# Designing a helical minibinder against a sigma 54 DNA-binding domain

The starting design was a helical minibinder of 90 residues, directed at a bacterial RNA polymerase sigma factor 54 DNA-binding domain-containing protein.

Target sequence: MPRSQEGLTELSSVAVREMIRKMVEEEDPNHPLKDQEIVGRLKAQNVELARRTVAKYRMELSIPSASRRKRLS

Starting binder sequence: SNAADDAAVAEMEKDPDALLQMVESLVDAVDDLIEKKPGKAAKLRRLKRKLLKQAAKVGKDPKNASESDMKRLRKLYYELDKENERVLAQ

Structure prediction before any mutation:
Amino acid sequence: MPRSQEGLTELSSVAVREMIRKMVEEEDPNHPLKDQEIVGRLKAQNVELARRTVAKYRMELSIPSASRRKRLS
Amino acid sequence: SNAADDAAVAEMEKDPDALLQMVESLVDAVDDLIEKKPGKAAKLRRLKRKLLKQAAKVGKDPKNASESDMKRLRKLYYELDKENERVLAQ
């Protein structure tokens, strides 16, 4: 069965969103992870995403930006 | 760039608050890059200043931001994002 681009992208999106959620849940609240830092951690796990895509997934998870999370902590 | 990722970002840019959060994410990355590569950052600093001025204008009342202000904000966002990627690749 040929892989569809949408099917592969959807599976990666679900997995990546859960990785991002876990990273934020485990972050040091005094040093929230910037989106570019999340990009680096994903790349270390062989997941290459643009910073803007990480930001999109983070916002879909209702997680504020690093600067806004710093103010809330 | 991933075409599906670009399409998803384009949809989010229609919402002023989402676009402002994208701006925050980009400016954080640009600030880090300016610190790491200060000799290559002149255009980054200039574009960041323009973007932040426009973002402040939209941010005063995002619900009532004009389409022309939103178009300018998106244009400046993409210009800075492009320059950030160019400097990163060096």
């Amino acid at each position: 069965m040929p892989r569809s681009q949408e099917g592969l992208t959807e599976l990666s999106s679900v997995a990546v969103r859960e990785m991002i959620r876990k990273m934020v849940e485990e972050e040091d609240p005094n040093h929230p992870l910037k989106d570019q830092e999340i990009v680096g951690r994903l790349k270390a796990q062989n997941v290459e995403l643009a910073r803007r895509t990480v930001a999109k997934y983070r916002m879909e998870l209702s997680i504020p930006s690093a600067s806004r999370r710093k103010r809330l902590s | 760039s991933n075409a599906a990722d670009d399409a998803a970002v384009a949809e989010m840019e229609k919402d002023p608050d989402a676009l402002l959060q994208m701006v925050e994410s980009l400016v954080d990355a640009v600030d880090d890059l300016i610190e790491k590569k200060p000799g290559k950052a002149a255009k980054l600093r200039r574009l960041k200043r323009k973007l932040l001025k426009q973002a402040a204008k939209v941010g005063k009342d995002p619900k009532n931001a004009s389409e022309s202000d939103m178009k300018r904000l998106r244009k400046l966002y993409y210009e800075l994002d492009k320059e950030n990627e160019r400097v990163l690749a060096q």

Binder helix 1 lay along target R52, T53, K56 and M59. Helix 2 continued past M59 and reached target K34, D35, R51, S65 and R68, while helix 4 met R51 through binder Y77 and D81. All structures and binding effects described here were predicted from computer models, and none was measured.

Each variant was made from, and compared with, the best design up to that point, called the reference.

## 1. E24R+L26R

This pair of helix 2 replacements was predicted to be strongly deleterious. Binder E24 had formed a salt bridge with target R68 and a hydrogen bond with S65, while L26 rested against target R51. The variant could not be placed reliably on the target. Both new arginines would face positive side chains, so repulsion is plausible, although their effects were not separated.

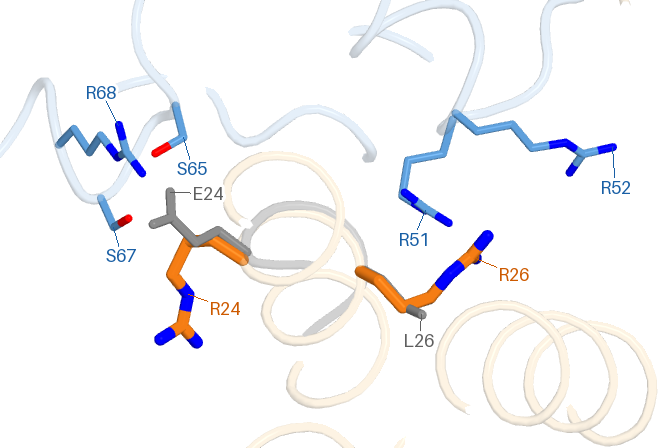
E24R+L26R laid onto the earlier design's pose near target R51, S65 and R68, with old side chains in gray, new ones in orange and target residues in blue. Each close-up shows one of several predicted models, with close polar atoms joined by dashes; the description keeps to bonds found in a majority of the models.

## 2. D32S+L88R

The variant carrying D32S+L88R was a better predicted binder. On helix 2, D32 gave up its salt bridge with target K34, which the serine only grazed. On helix 4, R88 just reached target Q36, where leucine had made no consistent contact. Elsewhere, binder D5 gained a salt bridge with target K56, which may have helped. Neither replacement could be credited alone, and both entered the reference.

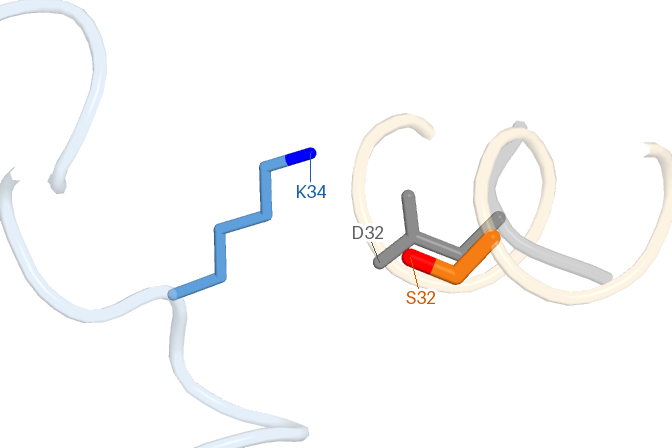
D32S beside target K34.

## 3. L26S+D81A

A large predicted loss followed L26S+D81A, and the model found no dependable binding arrangement. Both original residues had engaged target R51, L26 through nonpolar contact from helix 2 and D81 through a salt bridge from helix 4. The smaller replacements probably deprived that arginine of both a supporting surface and a countercharge.

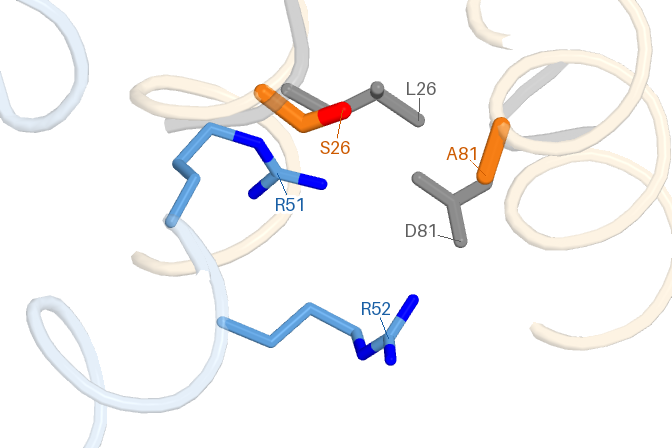
L26S+D81A laid onto the earlier design's pose near target R51 and R52.

## 4. M12V+M22L

Together, M12V and M22L were predicted to destabilize the complex. M12 on helix 1 had spanned target K56 and M59, but the shorter valine only brushed M59. On helix 2, L22 kept the methionine's contact with M59. Binder D5 lost its salt bridge to target K56, and new hydrogen bonds from binder Q21 to target R58 and the S65 backbone evidently did not compensate. Reduced reach at position 12 is a possible cause.

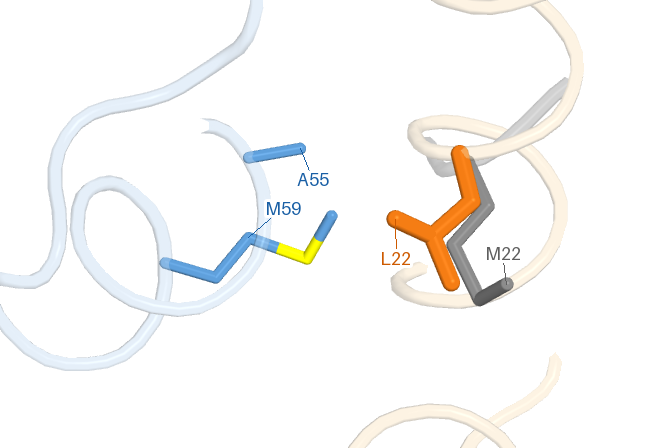
M22L beside target A55 and M59.

## 5. D81Y

On its own, D81Y gave a far poorer predicted binder, with no trustworthy placement on the target. Tyrosine is bulky and uncharged, so it could not reproduce the aspartate's salt bridge from helix 4 to target R51. Alongside the variant containing D81A, this suggested that the negative charge mattered here.

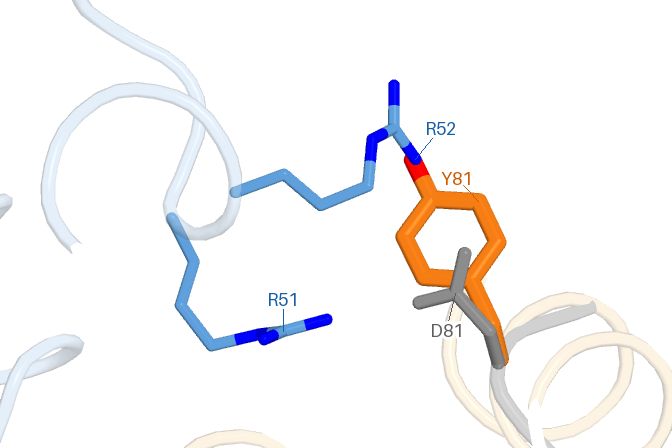
D81Y laid onto the earlier design's pose near target R51 and R52.

## 6. A29D

The helix 2 replacement A29D was predicted to be beneficial. Alanine had only skimmed target Q36 and R51, whereas aspartate settled against Q36 and hydrogen-bonded to its backbone. Binder D28 gained a hydrogen bond to the target S67 backbone, S25 switched from target R51 to R58, and V9 reached target K56. These contacts apparently outweighed the cost of approaching the negative target D35. A29D was carried forward.

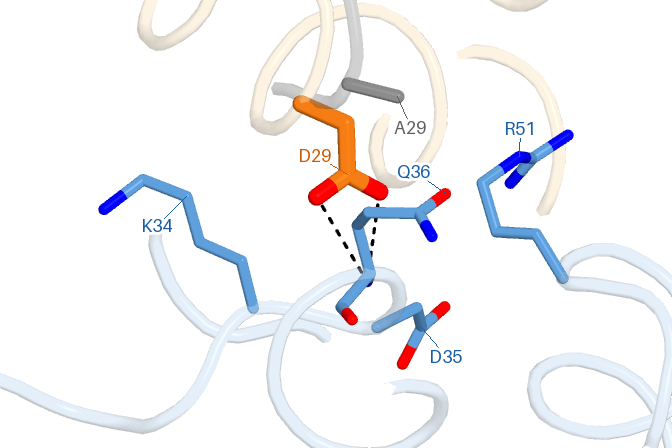
A29D among target K34, D35, Q36 and R51.

## 7. E24N

E24N was predicted to destabilize the complex severely. From helix 2, the glutamate had lain against target S65 and R68, hydrogen-bonding to the first and forming a salt bridge with the second. The shorter, neutral asparagine held no lasting contact with the target. This isolated the importance of E24, probably for both its charge and its reach.

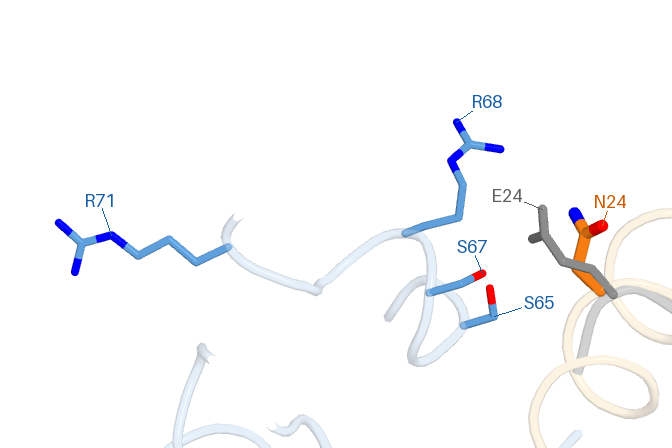
E24N near target S65, S67, R68 and R71.

## 8. A8M

Replacing A8 on helix 1 with methionine brought a predicted loss. The alanine had sat against target K56, while the longer side chain contacted Y57 instead. Added nonpolar bulk was seemingly a poor exchange for the fit against the lysine, to which methionine offers no countercharge.

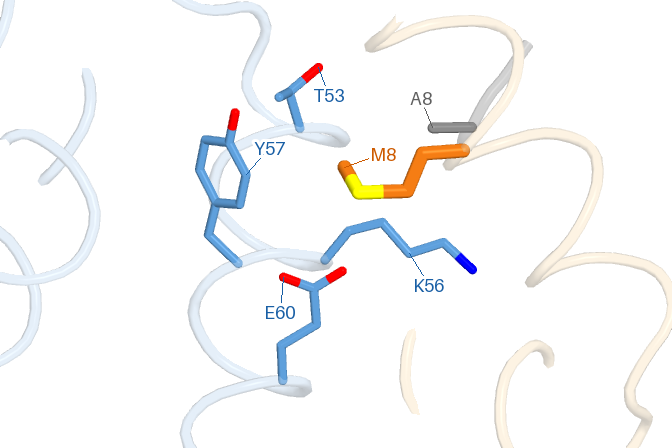
A8M near target T53, K56, Y57 and E60.

## 9. S25Q+L26P

The combination S25Q+L26P was a much poorer predicted binder, and its position on the target was left uncertain. Binder S25 had hydrogen-bonded to target D35 and R58, and L26 had supported target R51. Glutamine may have crowded the serine's site, and proline tends to disrupt a helix. Either could have unsettled this central stretch of helix 2.

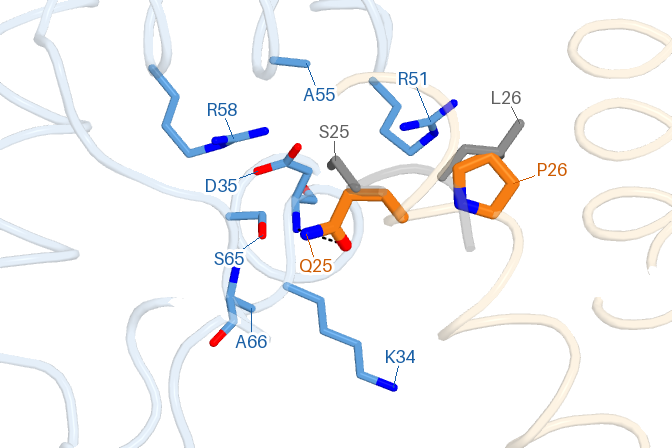
S25Q+L26P laid onto the earlier design's pose near target D35, R51 and R58.

## 10. D29A+R88Q

D29A+R88Q was predicted to be deleterious. Restoring alanine on helix 2 removed the hydrogen bond to the target Q36 backbone, and Q88 on helix 4 scarcely reached Q36, against which R88 had rested. Binder D17 and Q21 gained contacts with target R68, but D5, V9 and E24 each lost some of theirs. The result agreed with the earlier predicted benefit of D29, without establishing the separate value of R88.

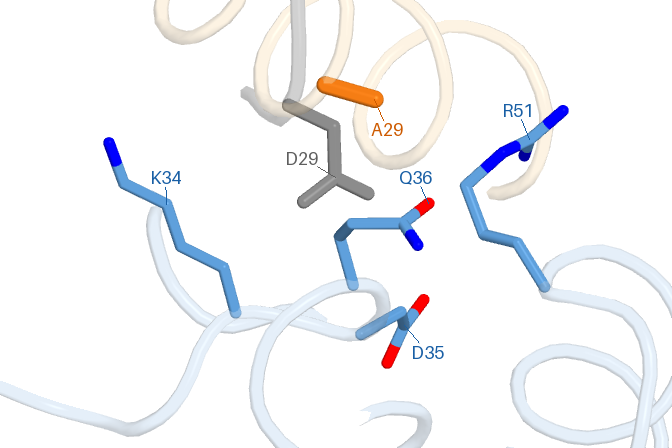
D29A among target K34, D35, Q36 and R51.

## 11. A18Y+D28N

With A18Y+D28N, both on helix 2, the design became a poorer predicted binder. Y18 made fuller contact with target M59 than alanine had. N28 still hydrogen-bonded to target S67 but lost the aspartate's backbone hydrogen bond and its close fit against K34 and S67. Helix 1 also shifted its contacts from target T53 and K56 toward R52. Removing a negative charge beside K34 may have hurt, though the tyrosine could also have contributed.

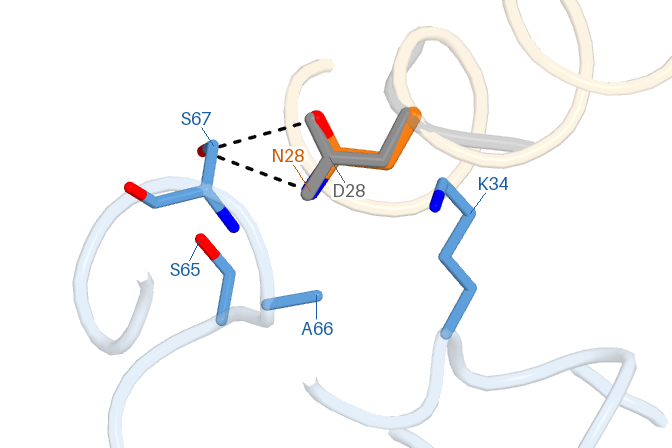
D28N near target K34, S65, A66 and S67.

## 12. A8E+V9I

The helix 1 pair A8E+V9I produced a predicted gain. E8 turned the alanine's simple contact with target K56 into a salt bridge, despite lying near the negative target E60. I9 kept the valine's contacts with target R52 and K56 while offering a little more nonpolar surface. The salt bridge is the more visible explanation, but neither replacement was tried alone. Both joined the reference.

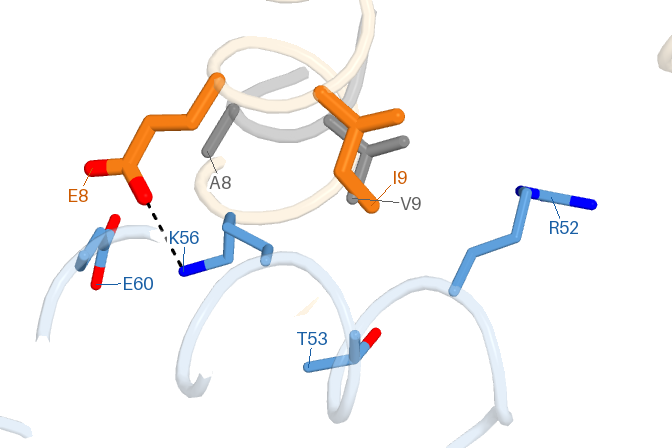
A8E+V9I beside target R52, T53, K56 and E60.

## 13. M12L+N84Y

The M12L+N84Y variant was predicted to destabilize the complex. Leucine on helix 1 retained the methionine's contact with target K56 but no longer reached M59. On helix 4, Y84 gained a hydrogen bond to target Q36, where asparagine had lacked a regular partner. As with valine, a branched residue at position 12 covered less than methionine, which may explain the loss, although Y84 could share responsibility.

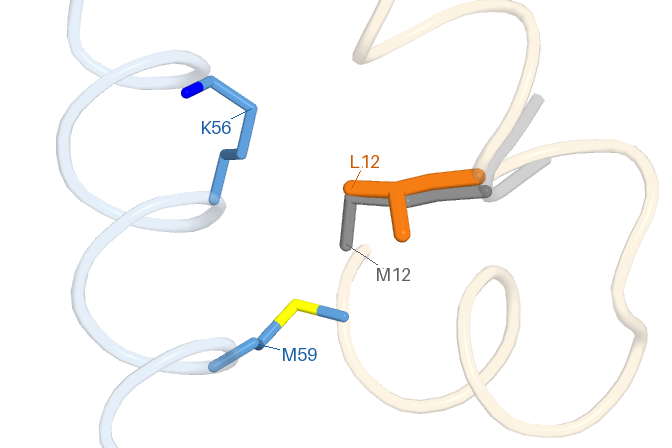
M12L beside target K56 and M59.

## 14. M70L

A predicted loss accompanied M70L on helix 4. Neither methionine nor leucine made persistent contact with the target, so the interface did not explain this result. An effect on the binder's own fold is possible.

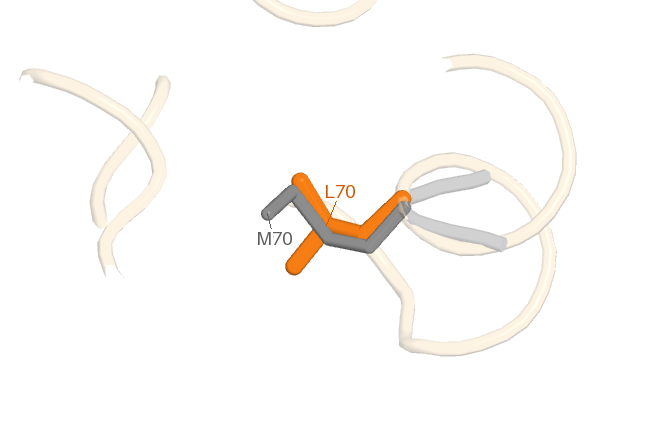
M70L, with no target residue close enough to be drawn.

## 15. E8D

Shortening E8 to aspartate was predicted to be about neutral. D8 lay against target K56, preserved the salt bridge and remained near E60, while binder D5 lost some contact with K56. This helix 1 position appeared to accept either acidic side chain. The reference kept E8.

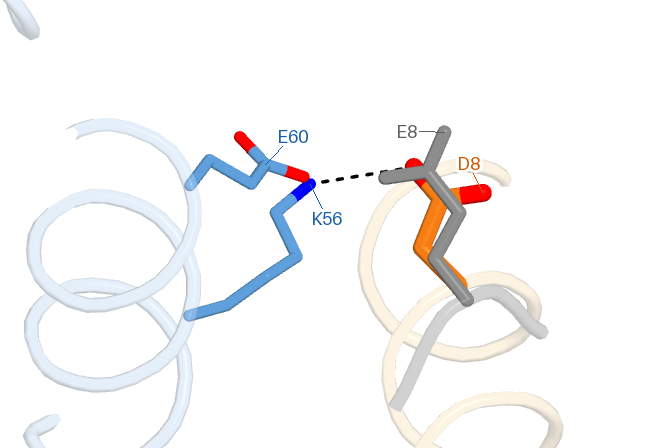
E8D between target K56 and E60.

## 16. S66P+N84Y

S66P+N84Y yielded a poorer predicted binder. Position 66, in a binder loop, stayed out of regular contact with the target as either serine or proline. Y84 again hydrogen-bonded to target Q36 and now also leaned against it. However, binder D5 lost its contacts with target T53 and K56, including the salt bridge. That loosening may have mattered, but it could not be traced to one replacement.

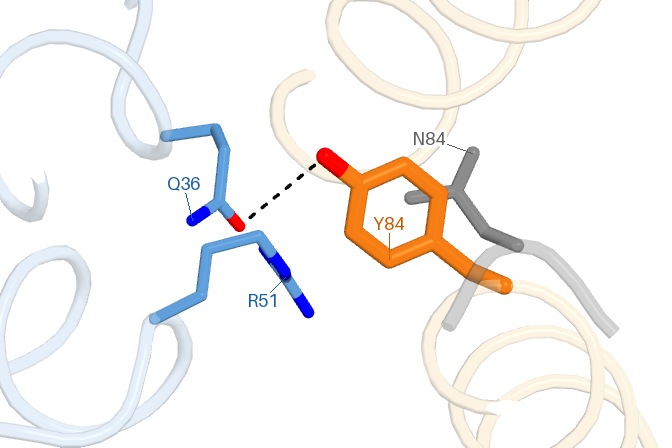
N84Y near target Q36 and R51.

## 17. Y77F+N84Y

On helix 4, Y77F+N84Y was predicted to be deleterious. Y77 had hydrogen-bonded to target R51 and rested against R52; phenylalanine, lacking the hydroxyl, only brushed R51. Binder Y78 also lost contact with R52. Y84 engaged target Q36 as before, and binder D6 and D29 gained salt bridges to R52 and R51, respectively. The missing hydroxyl is a plausible cause, but N84Y was present in the other two-replacement losses at position 84 and may itself have been unfavorable.

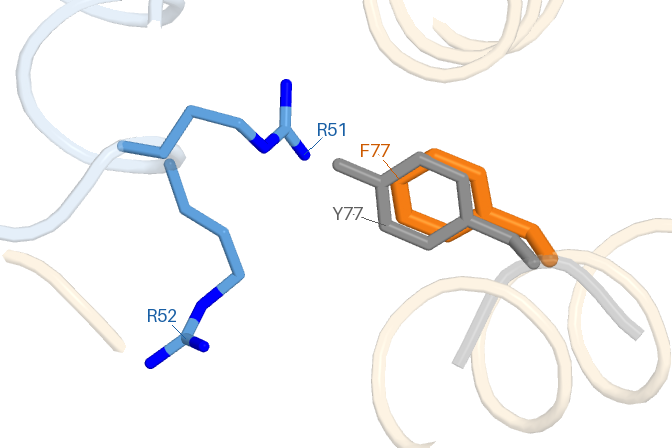
Y77F beside target R51 and R52.

## 18. Q21L

Q21L, on helix 2, resulted in a predicted loss. Both glutamine and leucine lay against target M59, so the contacts offered no clear explanation. Making this neighbor of M59 more hydrophobic brought no advantage in the model.

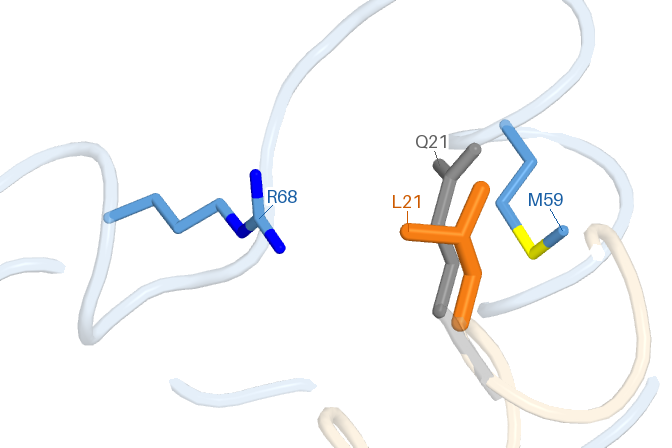
Q21L near target M59 and R68.

## The final design

The best design was variant 12, which carried A8E+V9I+A29D+D32S+L88R. It was a far better predicted binder than the start, and its interface was modelled with confidence.

Final binder sequence: SNAADDAEIAEMEKDPDALLQMVESLVDDVDSLIEKKPGKAAKLRRLKRKLLKQAAKVGKDPKNASESDMKRLRKLYYELDKENERVRAQ

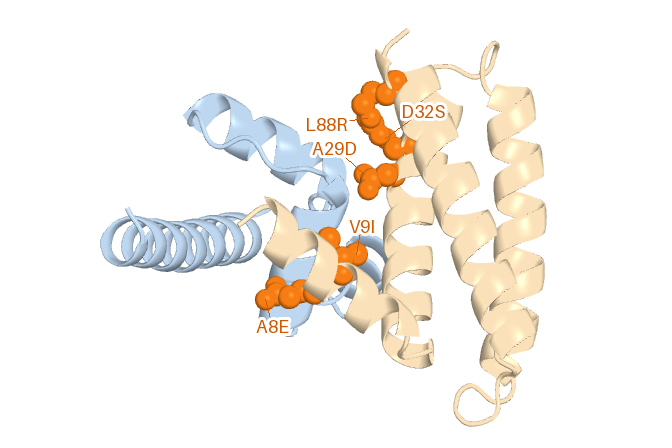
The whole final complex, with the target in pale blue, the binder in pale orange and the side chains that differ from the start as orange spheres.

## What this target wants from a binder

The predictions favor acidic side chains placed against the target's basic residues. The strongest evidence was for binder E24, which finally paired with target R68 and R71, and D81, which paired with R51 and R52. Single neutral replacements at either position caused large predicted losses. Target K56 was served by binder D5 and by either glutamate or aspartate at position 8. Not every salt bridge was needed, since D32 was dispensable alongside L88R.

On helix 2, the models favor D29 against the target Q36 backbone. They also support keeping a small hydrogen-bonding S25 between target D35 and R58, and D28 beside K34 and S67. Nonpolar contact came from binder I9 and M12 along target R52, K56 and M59, from M22 at M59, and from L26 at R51. On helix 4, Y77 supplied a hydroxyl to R51, Y78 supported R52 and R88 met Q36. Except for D29, these preferences rest on paired replacements or contacts alone and are less certain.

The predictions argue against removing the charges at binder positions 24 and 81, and against A8M, Q21L and M70L. Replacing L26, shortening M12 and introducing Y84 also call for caution, because every variant that did so was a poorer predicted binder, though always with a second replacement present.